# Side-chain substitutions in a minibinder against a DUF3368 protein

The target is a bacterial DUF3368 domain-containing protein.

Target sequence: MPDMISNTSCMIILDNINRLDILQKLYQTIHLTEEVAQEFGKPLANWMTVNVVEDKNYLRLLNASVDLGEASTIALAVQMPGDHVMILDDLKARKLAKQLDLKYTGLLGILLKAKQQNVIASVSDILAQFRQVNFRFSEKLEAEVLKLAGEL

Starting binder sequence: NRAVTPADERQLEAIVRRFEEARGVDLEAARAAFQELKDFIFDTEKALRGNTTAATREFKRRSLKGFFDMKDALQ

Folding the sequences together gives this model.
Amino acid sequence: MPDMISNTSCMIILDNINRLDILQKLYQTIHLTEEVAQEFGKPLANWMTVNVVEDKNYLRLLNASVDLGEASTIALAVQMPGDHVMILDDLKARKLAKQLDLKYTGLLGILLKAKQQNVIASVSDILAQFRQVNFRFSEKLEAEVLKLAGEL
Amino acid sequence: NRAVTPADERQLEAIVRRFEEARGVDLEAARAAFQELKDFIFDTEKALRGNTTAATREFKRRSLKGFFDMKDALQ
Repeated sequence: MPDMISNTSCMIILDNINRLDILQKLYQTIHLTEEVAQEFGKPLANWMTVNVVEDKNYLRLLNASVDLGEASTIALAVQMPGDHVMILDDLKARKLAKQLDLKYTGLLGILLKAKQQNVIASVSDILAQFRQVNFRFSEKLEAEVLKLAGEL
Repeated sequence: NRAVTPADERQLEAIVRRFEEARGVDLEAARAAFQELKDFIFDTEKALRGNTTAATREFKRRSLKGFFDMKDALQ
């Protein structure tokens, strides 16, 4: 199982619907940077590990292209040994991660895995909960994920 | 995962030289060298990833210093 590194938006969105448990049930440990932990701004669960980005100048270079939380997530992925995957949804952050040959997934990919592993019963239900907290994906992306989940 | 090479060193030096020759004279050429350095840093990070030798760390440090020196000069 790869080490999972979460960005700020995934943490906030899942917390807003009280479903951070999805991450715990799918993965043993979630890694965060100090920068992501500060942006999240709430107490962290015991299954979340805060990591220090050692190369602050590389972080500054990345932050010229993407926001700080995403830059720190990518900087951590670069420094971590072994197999790891970032949670990134922002297009610019994904493009940079791809340029650096780093692995990533997104929040919709997490929901698909959660349904496949019976952590959630319905992707559609979670998407409806996201809309209640004023978060939504494009209609095209939602339709595609619902087809892949067998719910459309 | 590979080690830094003399070719990597020469390429860094060439990019820095092109910037220095262009700064204050040809803004487009200076900006092109700056972008070239950014791309070079990403390419070498990918190629050298996992190499923890002092030579590689020093090369990465010099490349980043070059980036920030150029960024400051262009502002």

All structures and binding outcomes described here are computational predictions, and none has been measured.

## F67Y

The F67Y substitution, in helix 3 of the binder, is predicted to stabilize the complex. Both rings rest against target L61, so tyrosine preserves the hydrophobic contact, and the contacts do not show why its hydroxyl helps. This mutant becomes the baseline, the design on which further substitutions are made and judged.

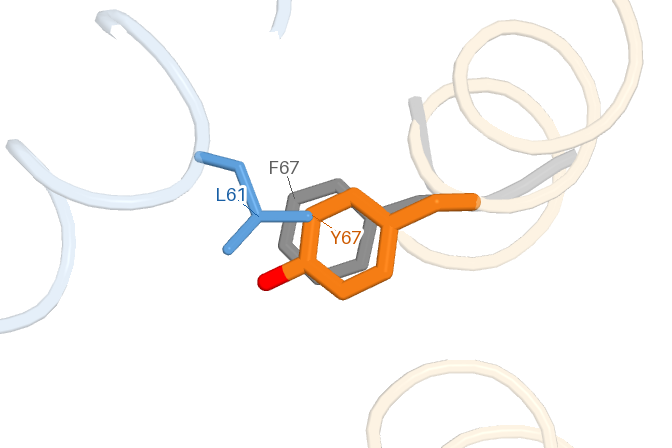
F67Y beside target L61, with the old side chain in gray, the new one in orange and the target in blue. Dashes in these pictures mark polar contacts in a single prediction; only those that persist from model to model count as bonds in the text.

## E45D and L64D

Together, E45D in helix 2 and L64D in helix 3 are predicted to destabilize the complex severely, and neither is kept. In the baseline, E45 lies against target Y58 and V78, while L64 meets target N57, Y58 and L61. The mutant cannot be placed reliably. Shortening one side chain and charging the other could each spoil this largely nonpolar packing.

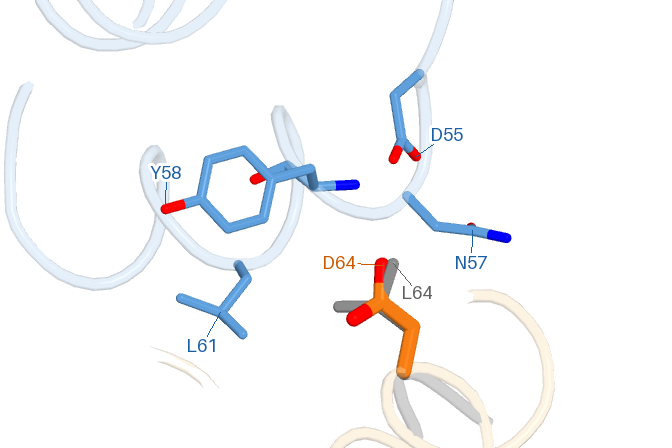
L64D overlaid on the baseline pose, near target D55, N57, Y58 and L61.

## E45Q

On its own, E45Q brings a large predicted destabilization, so glutamate stays. Glutamine is similar enough in size to reach target Y58 and V78, yet no dependable binding geometry emerges. The carboxylate appears to matter, although these packing contacts do not reveal why.

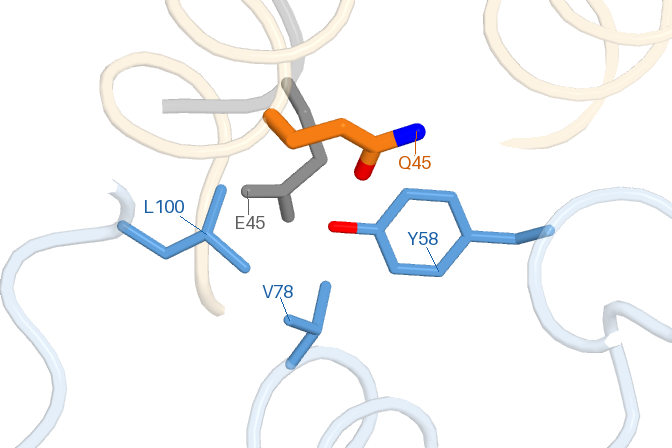
E45Q with target Y58, V78 and L100.

## F42Y

The helix 2 substitution F42Y is predicted to destabilize the complex greatly and is discarded. Binder F42 nestles among target Y58, L61, L62, L96, Q99 and L100. The mutant's placement is uncertain, but this leucine-rich pocket plausibly lacks either the room or a hydrogen-bond partner for a hydroxyl.

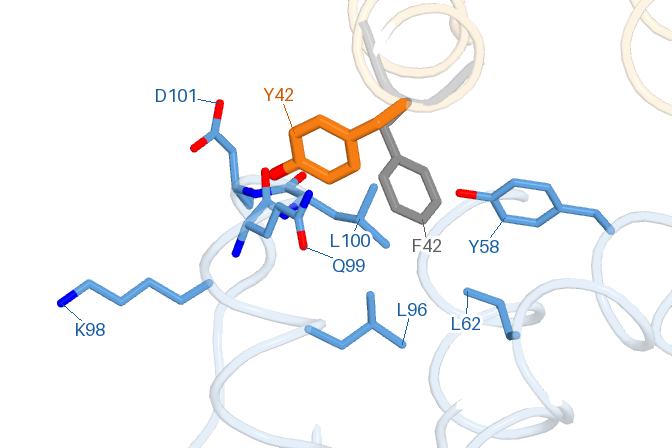
F42Y superimposed on the baseline pose, among target Y58, L62, L96, K98, Q99, L100 and D101.

## L64R and Y67I

Combining L64R with Y67I strongly destabilizes the modelled complex, and the baseline stands. Both original helix 3 residues touch target L61, and L64 also reaches target N57 and Y58. No convincing pose remains. A charge beside that target leucine, the loss of an aromatic ring over it, or both may be responsible.

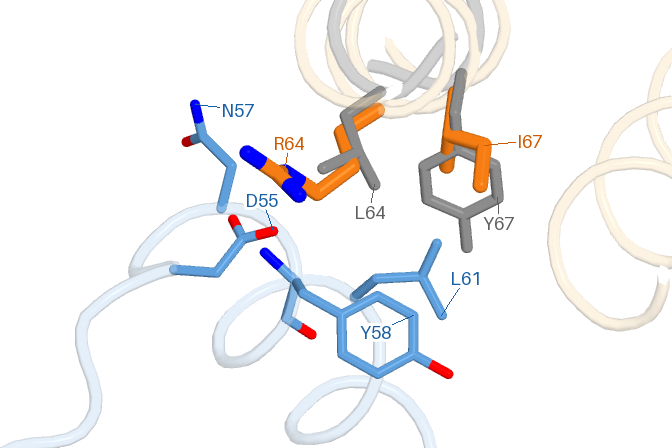
L64R and Y67I laid onto the baseline pose, with target D55, N57, Y58 and L61.

## D39S and L64Y

The mutant carrying D39S and L64Y is predicted to destabilize the complex and is set aside. D39, in helix 2, only grazes target Q99, whereas L64 fits against target N57, Y58 and L61. Crowding by the bulkier tyrosine is a reasonable suspicion, but the new arrangement is unresolved and the two effects cannot be separated.

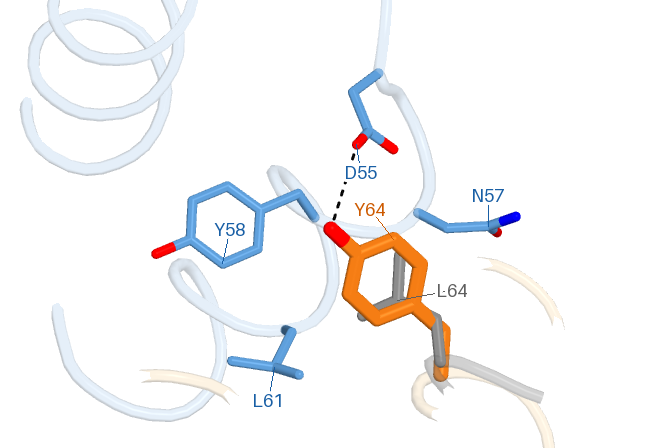
L64Y near target D55, N57, Y58 and L61.

## D43E

Lengthening an acidic side chain in helix 2, D43E is predicted to stabilize the complex and joins the baseline. Neither residue makes lasting contact with the target, so the interface offers no direct explanation. Glutamate generally suits a helix better than aspartate and may steady the segment bearing binder F42 and E45.

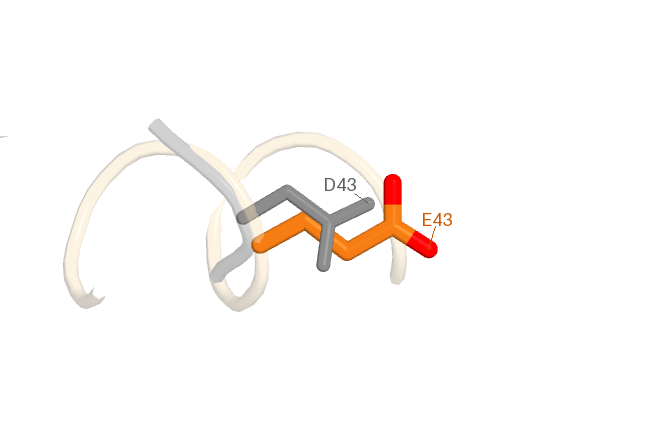
D43E, with no target residue near enough to be drawn.

## F68L

With F68L in helix 3, the complex is predicted to be far less stable, and phenylalanine is retained. Its ring spans target N57, R60 and L61, while the leucine mutant has no well-defined pose. Hydrophobicity alone seems insufficient here, perhaps because a broad, flat face is needed to cover this stretch of target helix.

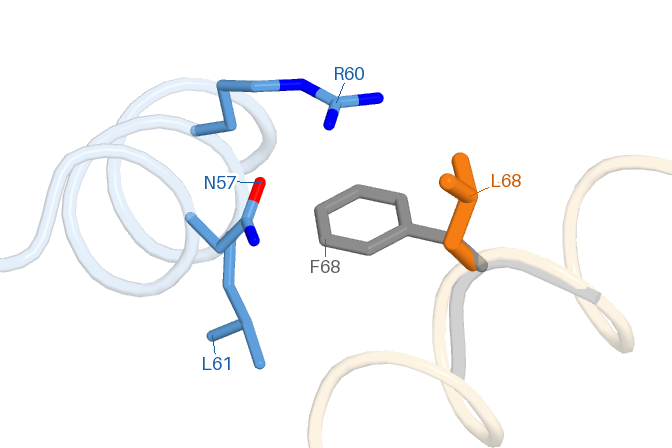
F68L overlaid on the baseline pose, beside target N57, R60 and L61.

## I41F

I41F, in helix 2, is predicted to destabilize the complex sharply and is not carried forward. Isoleucine touches target L61, which binder F42, L64, Y67 and F68 also surround. A ring may not fit into so crowded a cluster, though the mutant's structure is too uncertain to confirm a clash.

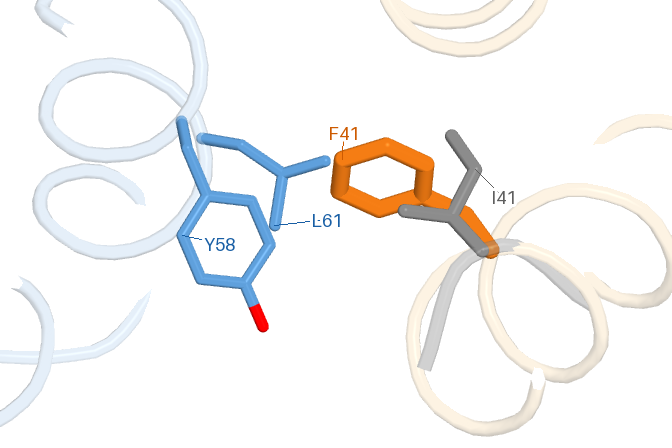
I41F placed on the baseline pose, with target Y58 and L61.

## D39E and E45I

A large predicted destabilization follows from pairing D39E with E45I, leaving the baseline unchanged. D39 merely brushes target Q99, and E45 leans on target Y58 and V78; their replacements cannot be located with confidence. Isoleucine might seem suited to those nonpolar neighbours, but, like E45Q, it removes the carboxylate. That loss is a likely cause, although D39E may contribute.

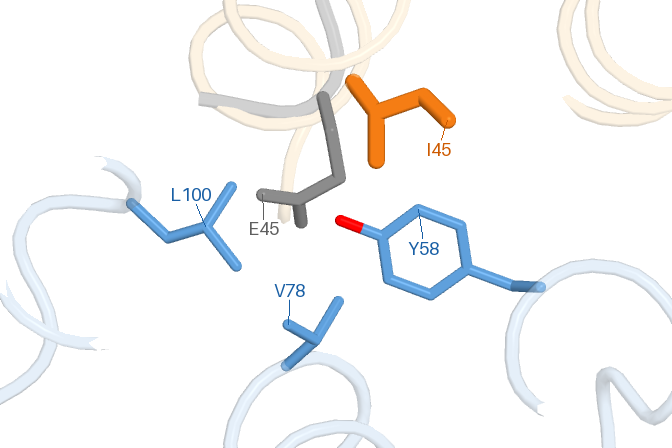
E45I superimposed on the baseline pose, near target Y58, V78 and L100.

## K46P and R49A

K46P in helix 2 and R49A in the following loop are together predicted to destabilize the complex severely, and both are dropped. K46 hydrogen-bonds to the backbone of target Q99 and lies along target L100 and D101. R49 bonds to the backbone of target L100 and touches target L102. Neither replacement can supply these side-chain hydrogen bonds, and proline may also distort the helix. Either effect could explain why the mutant finds no clear pose.

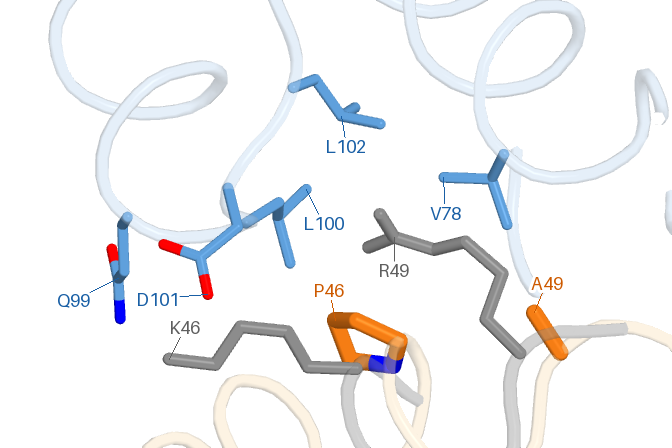
K46P and R49A laid onto the baseline pose, with target V78, Q99, L100, D101 and L102.

## K38N and L48Q

The helix 2 pair K38N and L48Q is predicted to stabilize the complex greatly, and both enter the baseline. K38 hydrogen-bonds to target S65, whereas N38 gives up that bond and only skims target L61. Position 48 has no persistent target contact with either side chain. The contacts thus leave the gain unexplained, and neither substitution can be credited alone.

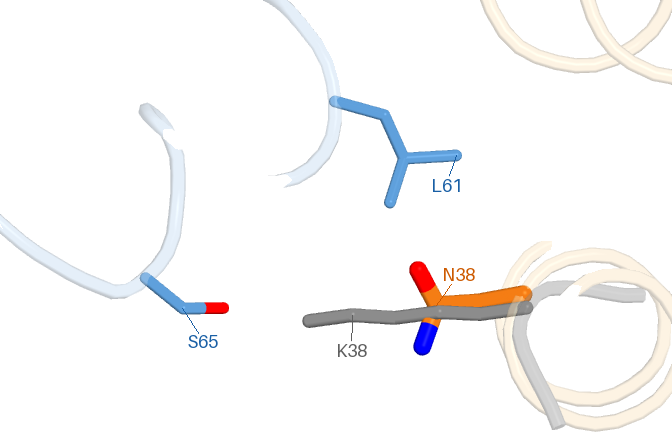
K38N with target L61 and S65.

## F42V

F42V is predicted to destabilize the complex by a wide margin and is rejected. Valine is nonpolar but short and branched near the backbone, so it probably cannot reach into the pocket formed by target Y58, L61, L62, L96, Q99 and L100. No trustworthy bound arrangement results.

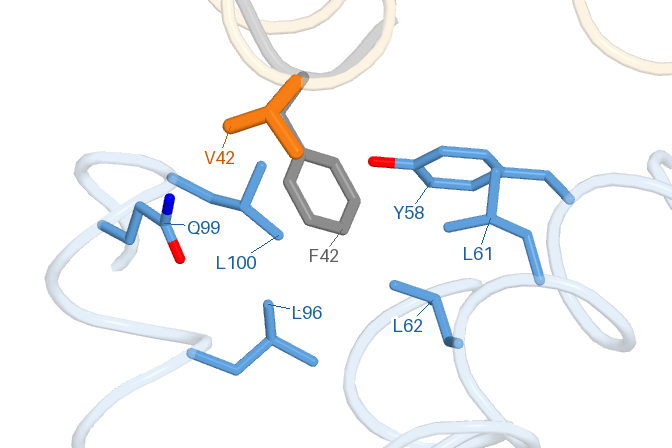
F42V among target Y58, L61, L62, L96, Q99 and L100.

## R49F

The loop substitution R49F strongly destabilizes the predicted complex, so arginine remains. Phenylalanine could in principle pack against target L102 as arginine does, but it cannot donate the hydrogen bond to the backbone of target L100. Although the mutant's pose is unsettled, the result suggests that this bond, or the positive charge, is important.

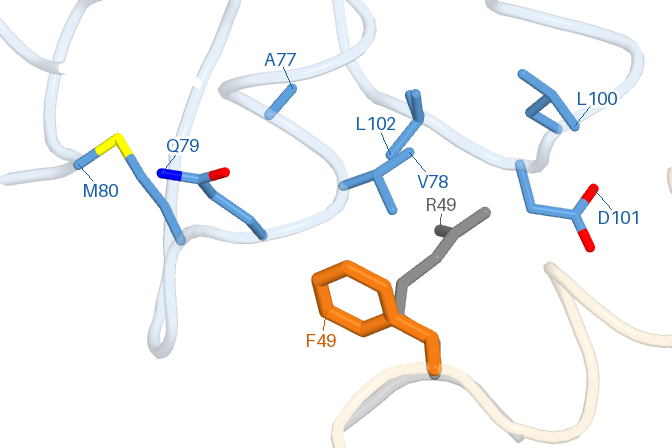
R49F overlaid on the baseline pose, near target A77, V78, Q79, M80, L100, D101 and L102.

## F42L

F42L leaves predicted stability about unchanged and is not adopted. Leucine still meets target Y58 and L100 but loses the rest of the pocket. Meanwhile, binder I41 gains contact with target Y58, and binder F68 loses target L61. Longer than valine and free of tyrosine's hydroxyl, leucine may fill just enough space for nearby repacking to compensate.

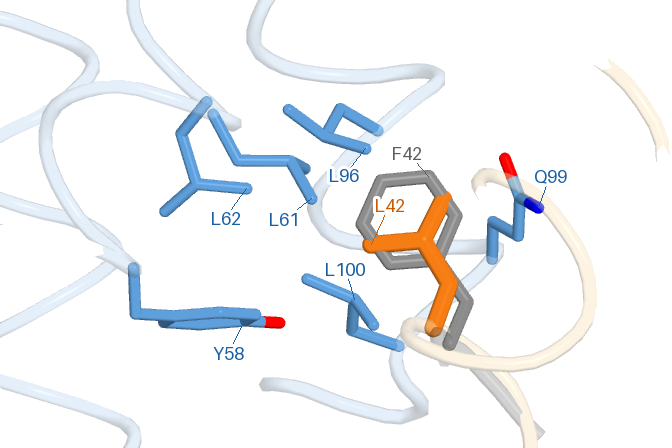
F42L among target Y58, L61, L62, L96, Q99 and L100.

## F42Y and K46A

Introducing F42Y with K46A is predicted to destabilize the complex greatly, and the baseline is kept. Alanine cannot reproduce lysine's bond to the backbone of target Q99 and offers less surface to target L100 and D101. The mutant has no reliable placement. Because F42Y in the hydrophobic pocket is already very unfavorable alone, the cost of K46A remains unknown.

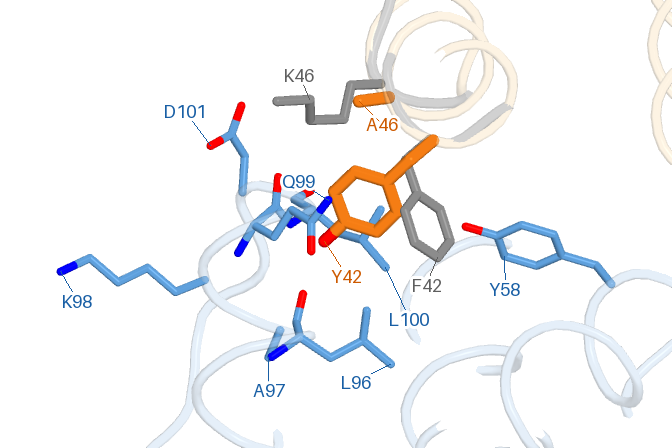
F42Y and K46A placed on the baseline pose, with target Y58, L96, A97, K98, Q99, L100 and D101.

## L64I

L64I is predicted to have little effect on stability, and leucine stays. Isoleucine keeps the same contacts with target N57, Y58 and L61, although binder F68 parts from target N57. The site apparently accepts different branching when size and hydrophobicity are conserved.

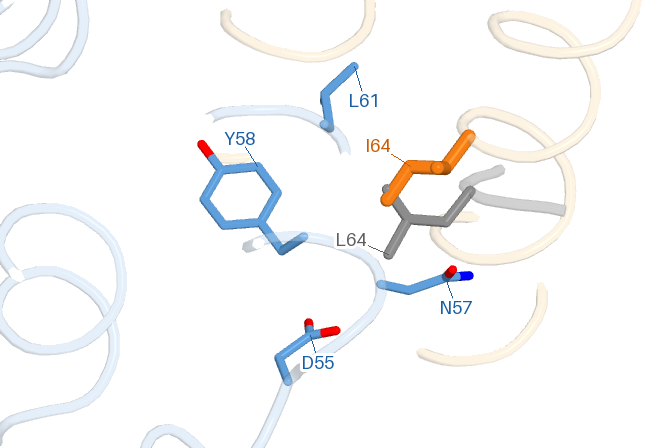
L64I beside target D55, N57, Y58 and L61.

## The design with K38N, D43E, L48Q and F67Y

The best design of the series carries K38N, D43E, L48Q and F67Y. Its interface is modelled with confidence, and its complex is predicted to be far more stable than that of the starting binder.

Final binder sequence: NRAVTPADERQLEAIVRRFEEARGVDLEAARAAFQELNDFIFETEKAQRGNTTAATREFKRRSLKGYFDMKDALQ

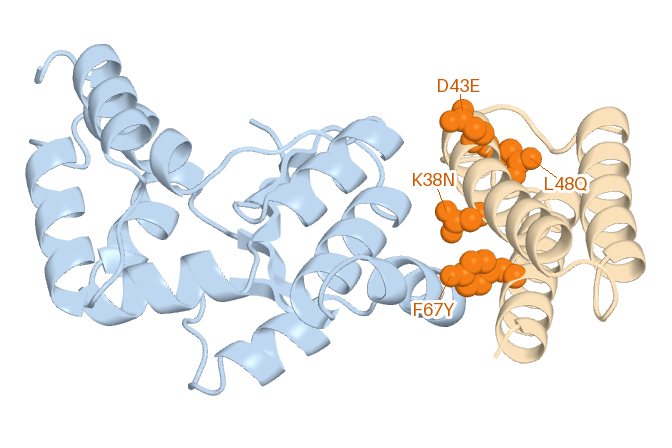
The final complex, with the target in pale blue, the binder in pale orange and the side chains that differ from the start as orange spheres.

## What the predictions favor

The predictions favor a binder that surrounds target L61 with closely fitted hydrophobic and aromatic groups: isoleucine at 41, leucine or isoleucine at 64, tyrosine at 67 and phenylalanine at 68. The adjoining pocket takes phenylalanine or leucine at binder position 42. Glutamate is preferred at 45, and K46 and R49 provide long hydrogen-bond donors to the target backbone, with the evidence clearer for R49. Binder E43 and the pairing of N38 with Q48 are also favored despite little direct contact.

The clearest things to avoid are tyrosine or valine at 42, phenylalanine at 41 or 49, glutamine at 45 and leucine at 68. Charged or bulky residues at 64, aspartate or isoleucine at 45, and proline at 46 also look unfavorable, though each appears only alongside another substitution.